The target is the RNA polymerase sigma factor SigV from Sedimentisphaera, possibly a single domain of it.

Target sequence: MKRKTEDSDTKLFLNLVTQNQRLVFRYILSIVPNYSDAEDIYQDTVTSLWEKFDKFERDSSFTAWACVTAKYKALQFIRKSRKSKLVFDDDILELLSGEQDSPELKRINGILKECIDQLQYGFAQLIEMRYQKGWTVKKIASFYGKSIHTIYRRLNNIHLVLLSCIERKM

Starting minibinder: PTEEDREEFERYLIKIYTLIDYISEKAEKKGKVLSILLLILIMYIDKAEQIGYEHDIPGAEEIMEEVFKIYKELLKYL

The two are predicted to dock like this:
Amino acid sequence: MKRKTEDSDTKLFLNLVTQNQRLVFRYILSIVPNYSDAEDIYQDTVTSLWEKFDKFERDSSFTAWACVTAKYKALQFIRKSRKSKLVFDDDILELLSGEQDSPELKRINGILKECIDQLQYGFAQLIEMRYQKGWTVKKIASFYGKSIHTIYRRLNNIHLVLLSCIERKM
Amino acid sequence: PTEEDREEFERYLIKIYTLIDYISEKAEKKGKVLSILLLILIMYIDKAEQIGYEHDIPGAEEIMEEVFKIYKELLKYL
Repeated sequence: MKRKTEDSDTKLFLNLVTQNQRLVFRYILSIVPNYSDAEDIYQDTVTSLWEKFDKFERDSSFTAWACVTAKYKALQFIRKSRKSKLVFDDDILELLSGEQDSPELKRINGILKECIDQLQYGFAQLIEMRYQKGWTVKKIASFYGKSIHTIYRRLNNIHLVLLSCIERKM
Repeated sequence: PTEEDREEFERYLIKIYTLIDYISEKAEKKGKVLSILLLILIMYIDKAEQIGYEHDIPGAEEIMEEVFKIYKELLKYL
């Protein structure tokens, strides 16, 4: 990974990394509170930052970029280290790894549309606000004059109804 | 928060980032199914947020704020 004309880029990169090392490492520790794992994640982060440094805009915040990269690496580490057999995730990803117009994807899309159409009107509004308009639960709670707890309870009910409906039609 | 609560929150985070990675890699090629994927994603986000809120899991609010920003960026592909 050596570049003959990169001596100035290498010095700049090392300077930026050194300036941000403490901050980035503490950020990783806040996600993965284990020093040995945080050291491994930090090394992966620095490697990834270097591999992409030629695309880094010099007027941008290196600190923000490094922290975003570190967060992603920390969460990948959690996924690999605490590997959880999530049957639904694996089944969903396998189903979707097929091409876009597979008969199975068209069938599942039709089932989902039918299940959404069968929801009570109040649930349909909540789905629109949360899922399609991307409102936070706090904003939705404020809109209805309800507690955040009430909104999560309603969303959980929608999840159960949708999953039950999908399971019946598959 | 109990160890079980923390582990359940982390399990949903893994589901979320696995699905985010998949959607981000395939978004331009998954037009017809993108709405299904985003619905599944936001359902996982809702579960993780609920667990973090109800059990007062340290750091969960900040993590879920960043996750939700990613979800909103993905909505732009619909």

All the structures and binding effects we discuss are computed predictions, and none has been measured.

Trial 1 puts Y17F and I42R into the starting design, for a large predicted loss. The model cannot place the variant with confidence. Binder Tyr17 only grazes target Lys71, but Ile42 rests against the target's Arg130 and Tyr131. A second arginine there could repel Arg130, although we cannot separate the two swaps.

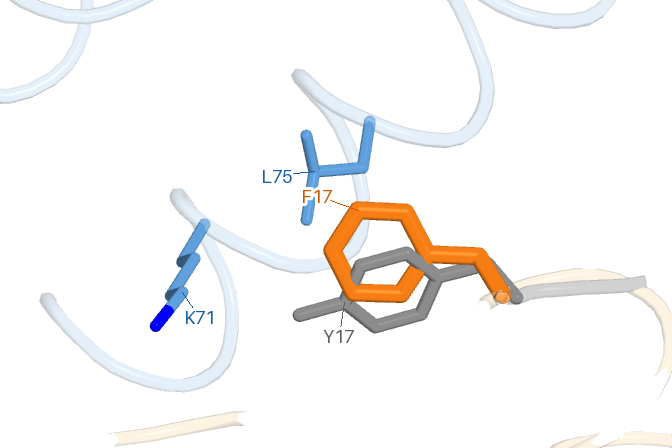
Y17F near target Lys71 and Leu75, overlaid on the earlier pose, with the old side chain gray, the new one orange and target residues blue. The close-ups each come from a single predicted structure, whose polar contacts are dashed; the description keeps to bonds found in a majority of the models.

Trial 2 tries R11Q and I14L, and predicted affinity stays about level. Neither original residue holds a steady contact, and the new Leu14 just brushes target Leu75 and Arg79. The binder shifts and its Tyr71 stops packing against target Tyr131. We keep the starting sequence as the working design.

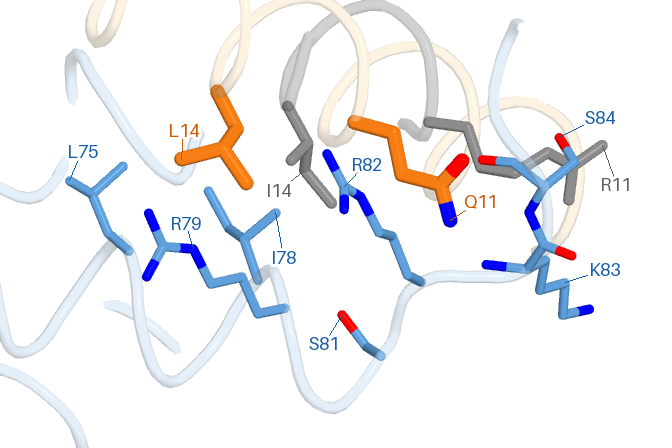
I14L and R11Q, with target Leu75, Arg79 and Arg82.

With Y22D and D46L in trial 3, predicted affinity is far lower, and no reliable pose emerges. Binder Tyr22 normally lies against target Leu93 and hydrogen-bonds to the backbone of Leu96. Binder Asp46 makes a salt bridge to target Arg130 and a hydrogen bond to His159. Putting charge beside a leucine, or removing it beside an arginine, could each be costly.

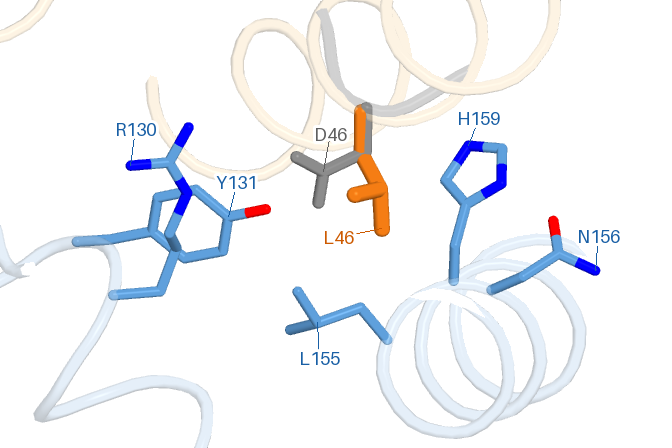
D46L beside target Arg130 and His159.

Trial 4 combines I36F with D46Y. The predicted loss is large, again with an uncertain placement. Binder Ile36 fits against target Asn109 and Leu112, where a ring may be too bulky. Tyrosine at 46, like leucine, cannot supply the negative charge that pairs with target Arg130.

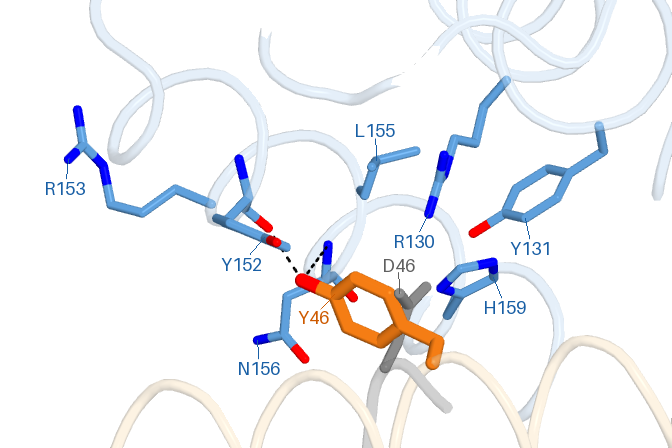
D46Y among target Arg130, Asn156 and His159.

E10K and F68V, in trial 5, also bring a large predicted loss and leave no dependable structure. Binder Glu10 has no lasting contact in the working design, whereas Phe68 spreads across target Arg130, Gly134, Trp135 and Thr136. Valine is probably too small to cover that patch.

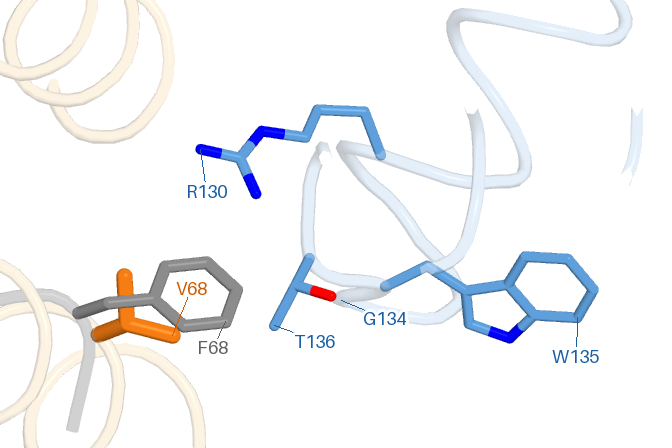
F68V with target Arg130, Gly134, Trp135 and Thr136.

Trial 6 introduces T18G and K30E, and predicted affinity is much higher. Binder Thr18 only skims target Arg79 and Leu93, and glycine gives up even that. At 30, lysine's hydrogen bond to the backbone of target Leu96 gives way to one from glutamate to target Gln100.

The binder also repositions. Its Lys15 gains a salt bridge to target Asp89, its Lys26 leans on Gln100, and its Tyr22 moves its hydrogen bond to the backbone of Gly98. Binder Lys29 and Val33 each lose a contact. The benefit may come from this new fit of the first helix, and neither swap can claim it alone. Both enter the working design.

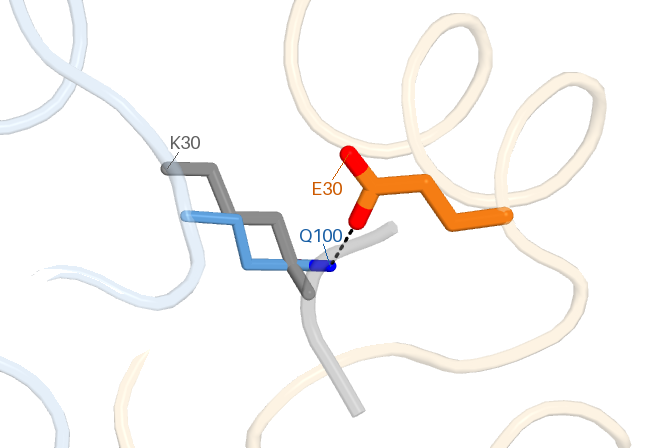
K30E beside target Gln100, with the old binder overlaid on the new pose.

Trial 7 makes K32L and L34F in the binder's loop, at a large predicted cost. Lys32 bonds through its backbone to target Gln100, and Leu34 nestles against target Gln100, Leu105 and Asn109. The swaps might disturb the loop's shape, but without a trustworthy pose we cannot tell.

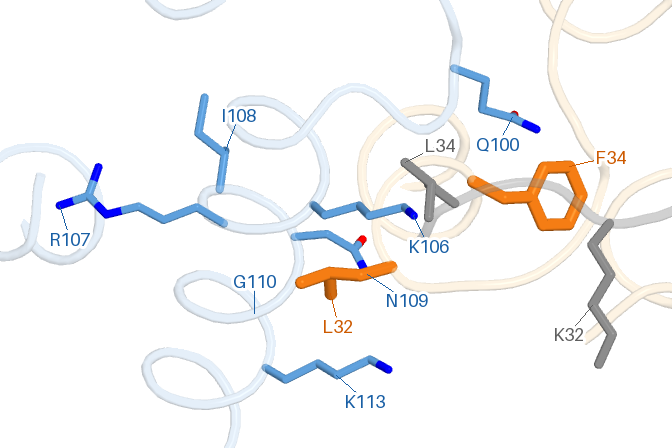
L34F and K32L near target Gln100 and Asn109, overlaid on the earlier pose.

For trial 8, S35N and L39E, predicted affinity is far lower and the placement is unresolved. Binder Ser35 makes backbone hydrogen bonds with target Asn109 and Tyr131. Binder Leu39 sits among target Leu112, Tyr131 and Leu162, a largely hydrophobic setting where burying a carboxylate is likely to be expensive.

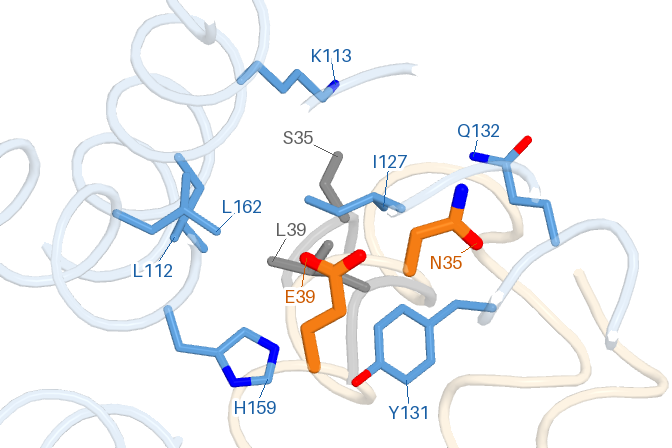
L39E and S35N with target Leu112, Tyr131 and Leu162.

Trial 9 pairs R11N with S35A, giving a large predicted loss. Binder position 11 has no steady partner either way. Ala35 lacks the serine's hydrogen bonds and only grazes target Asn109 and Leu112, while the binder moves and its Ile40 leaves target Ile92. Serine may help seat the start of the second helix, a role that small size alone would not fill.

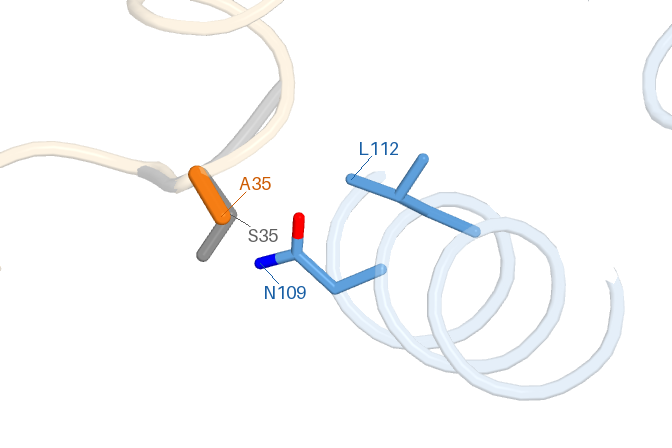
S35A near target Asn109 and Leu112, with the old binder overlaid on the new pose.

In trial 10, E54D and Y71L send predicted affinity far lower, with no convincing pose. Binder Glu54 touches target His149, which the shorter aspartate may not reach. Binder Tyr71 hydrogen-bonds to the backbone of target Tyr131, something a leucine side chain cannot do. Either could matter.

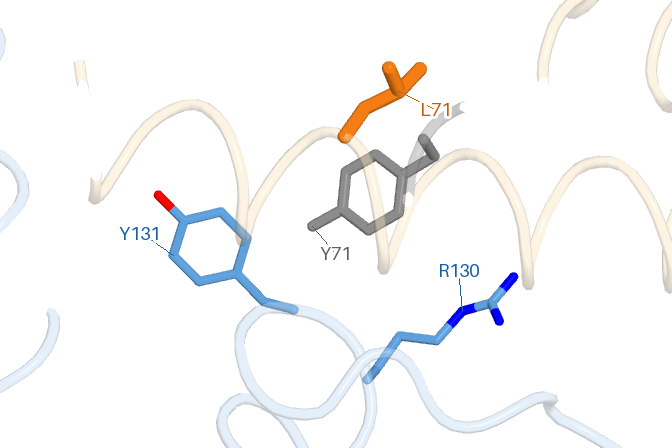
Y71L by target Arg130 and Tyr131, overlaid on the earlier pose.

Trial 11 brings K15Y and L39F, and we get a predicted gain. Binder position 15 trades its salt bridge with target Asp89 for packing against Phe88. Binder Phe39 keeps the leucine's partners, target Leu112, Tyr131 and Leu162, and may fill the space between them better.

Elsewhere, binder Lys72 meets target Gly134, while binder Tyr22, Glu30 and Leu34 lose contacts with target Gly98 or Gln100. We carry both swaps into the working design.

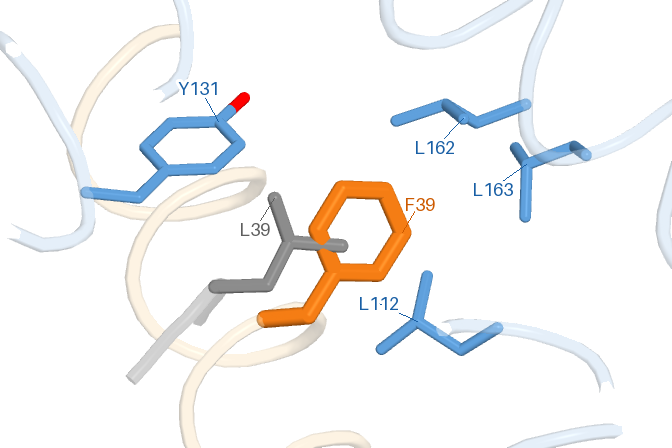
L39F among target Leu112, Tyr131, Leu162 and Leu163.

Y17V and L34F make up trial 12, and predicted affinity hardly moves. Binder position 17 exchanges target Tyr72 for Leu75 and Arg79, and Phe34 keeps the leucine's contacts with target Leu105, Lys106 and Asn109. So the ring fits here, which casts suspicion on K32L in trial 7, though the background differs. Neither swap is kept.

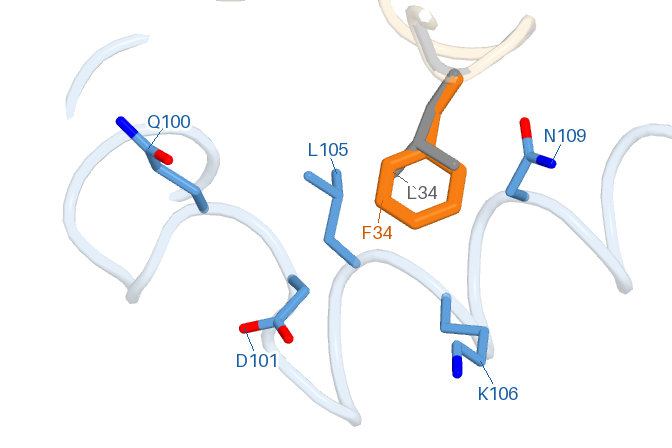
L34F with target Leu105, Lys106 and Asn109, the old binder overlaid on the new pose.

Trial 13, with Y22V and Q50T, shows no appreciable predicted change. Binder Val22 still rests on target Leu96, and Thr50 preserves both the packing against target Tyr152 and the hydrogen bond to Asn156. The pose adjusts, adding hydrogen bonds from binder Lys26 and Glu30 but losing the Lys72 contact. Smaller residues seem adequate when they do the same job. The working design stands.

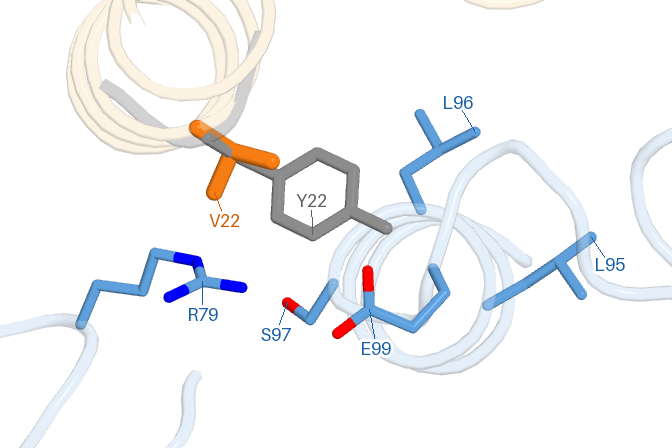
Y22V beside target Leu95 and Leu96.

Trial 14 makes Y15K and Y17L, leaving predicted affinity essentially unchanged. The restored binder Lys15 gives up target Phe88 and only brushes Val87. Binder Leu17 settles on target Leu75 in place of Tyr72, and binder Leu37 picks up target Leu96. This hints that Phe39 mattered more in trial 11, although Leu17 could be compensating. We keep neither swap.

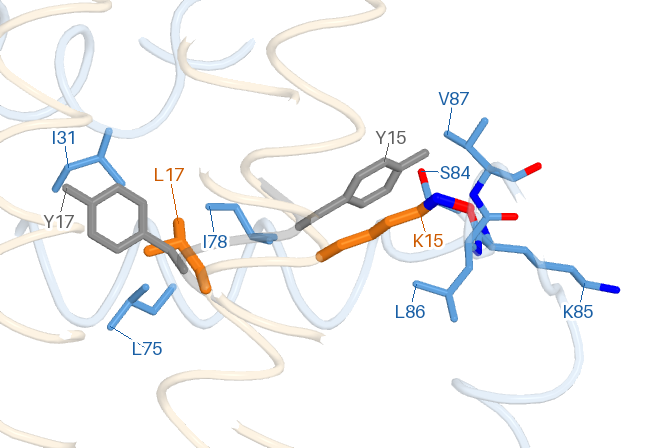
Y15K and Y17L with target Leu75 and Val87.

When trial 15 joins Y15K to F68R, the result is a predicted loss. Binder Lys15 finds no steady partner, and Arg68 only skirts target Arg130 and Thr136, leaving most of the phenylalanine's patch. The binder shifts, with contacts both gained and lost. Since Y15K was tolerated in trial 14, F68R is the likelier cause, replacing a flat ring with a positive charge near target Arg130.

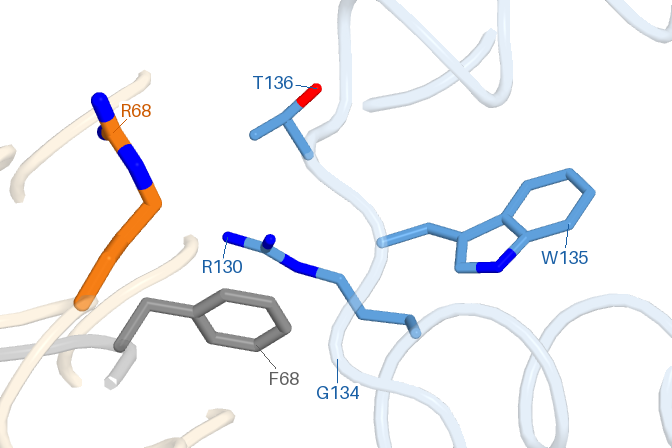
F68R with target Arg130, Gly134, Trp135 and Thr136.

Predicted affinity is lower with E49L and Q50E, the swaps of trial 16. Binder Leu49 still touches target Tyr152, but loses the glutamate's hydrogen bond to it and the salt bridge to Arg130. Binder Asp46 also loses its bond to target His159. Because binder Glu50 retains the glutamine's contacts, the weakened polar network around 49 looks the better explanation.

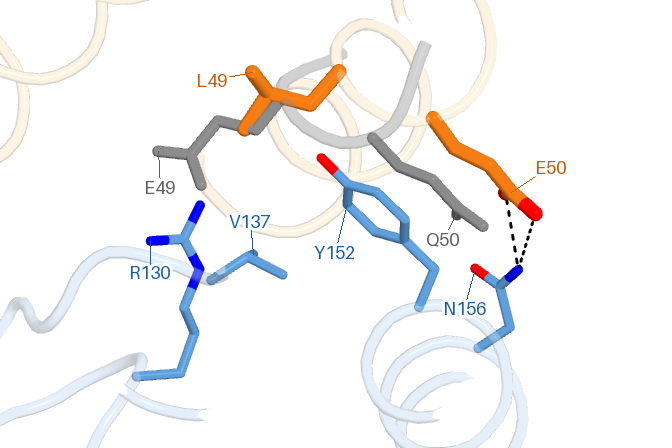
E49L and Q50E with target Arg130, Tyr152 and Asn156.

Trial 17 tests K29T and Q50I and yields a predicted loss. Binder position 29 has no steady contact before or after. Ile50 packs against target Tyr152 but cannot hydrogen-bond to Asn156, as glutamine, threonine and glutamate all do. That may account for the loss, though the binder also shifts, gaining contacts at Glu4 and Glu8 and losing them at Ile14, Tyr22 and Leu34.

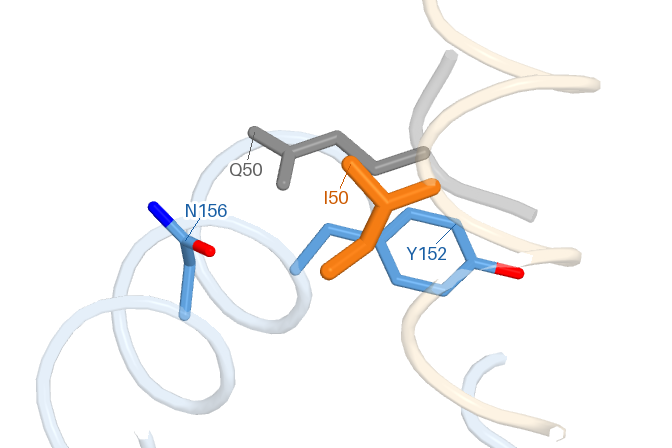
Q50I beside target Tyr152 and Asn156.

Trial 18 applies D46L and E61I, and predicted affinity is far lower, with no secure placement. Binder Glu61 only grazes target Lys138, while Asp46 bonds to target Arg130 and His159. Every replacement of Asp46 has come with a large predicted loss, whatever its companion swap, which points strongly to this aspartate.

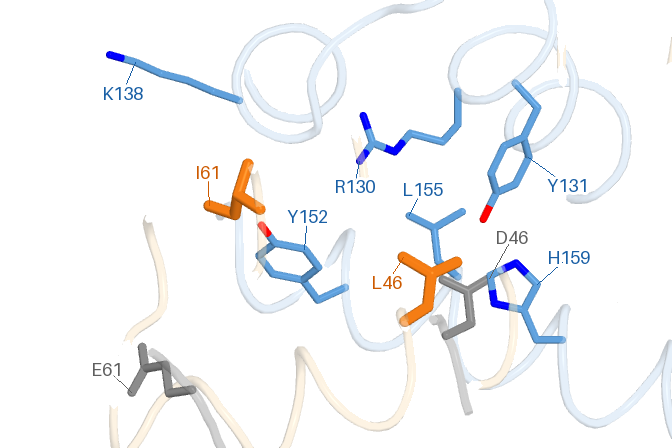
D46L and E61I with target Arg130, Lys138 and His159.

The best design overall is therefore the one from trial 11, carrying K15Y, T18G, K30E and L39F. Its interface is modelled with confidence, and its predicted affinity is much higher than at the start.

Final minibinder: PTEEDREEFERYLIYIYGLIDYISEKAEKEGKVLSILLFILIMYIDKAEQIGYEHDIPGAEEIMEEVFKIYKELLKYL

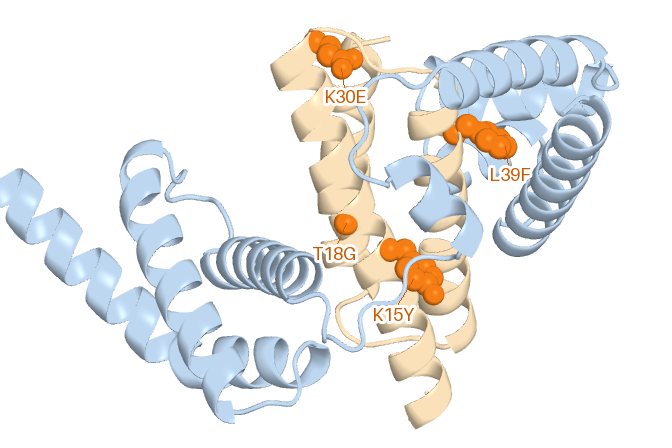
The whole final complex, target pale blue and binder pale orange, with side chains that differ from the start as orange spheres.

So what does this target want? Bearing in mind that every swap came in a pair, the predictions favor a second binder helix that begins with Ser35 and a hydrophobic face. Ile36, Phe39, Ile42 and Met43 together cover target Leu112, Tyr131, Leu162 and Leu163. Further along, they favor acidic Asp46 and Glu49 against target Arg130, and a side chain at 50 that can hydrogen-bond to target Asn156. On the third helix, they favor Phe68 across target Gly134 to Thr136, and Tyr71 bonding to the backbone of target Tyr131.

The binder's first helix is more forgiving. The predictions favor Gly18 and Glu30 together, even though Glu30 ends up near the like charge of target Asp101, and they allow alternatives at 15, 17 and 22. They argue against burying charge at 39, placing arginine at 42 or 68, shrinking Phe68, or stripping the polar groups from binder positions 35, 46, 49, 50 and 71.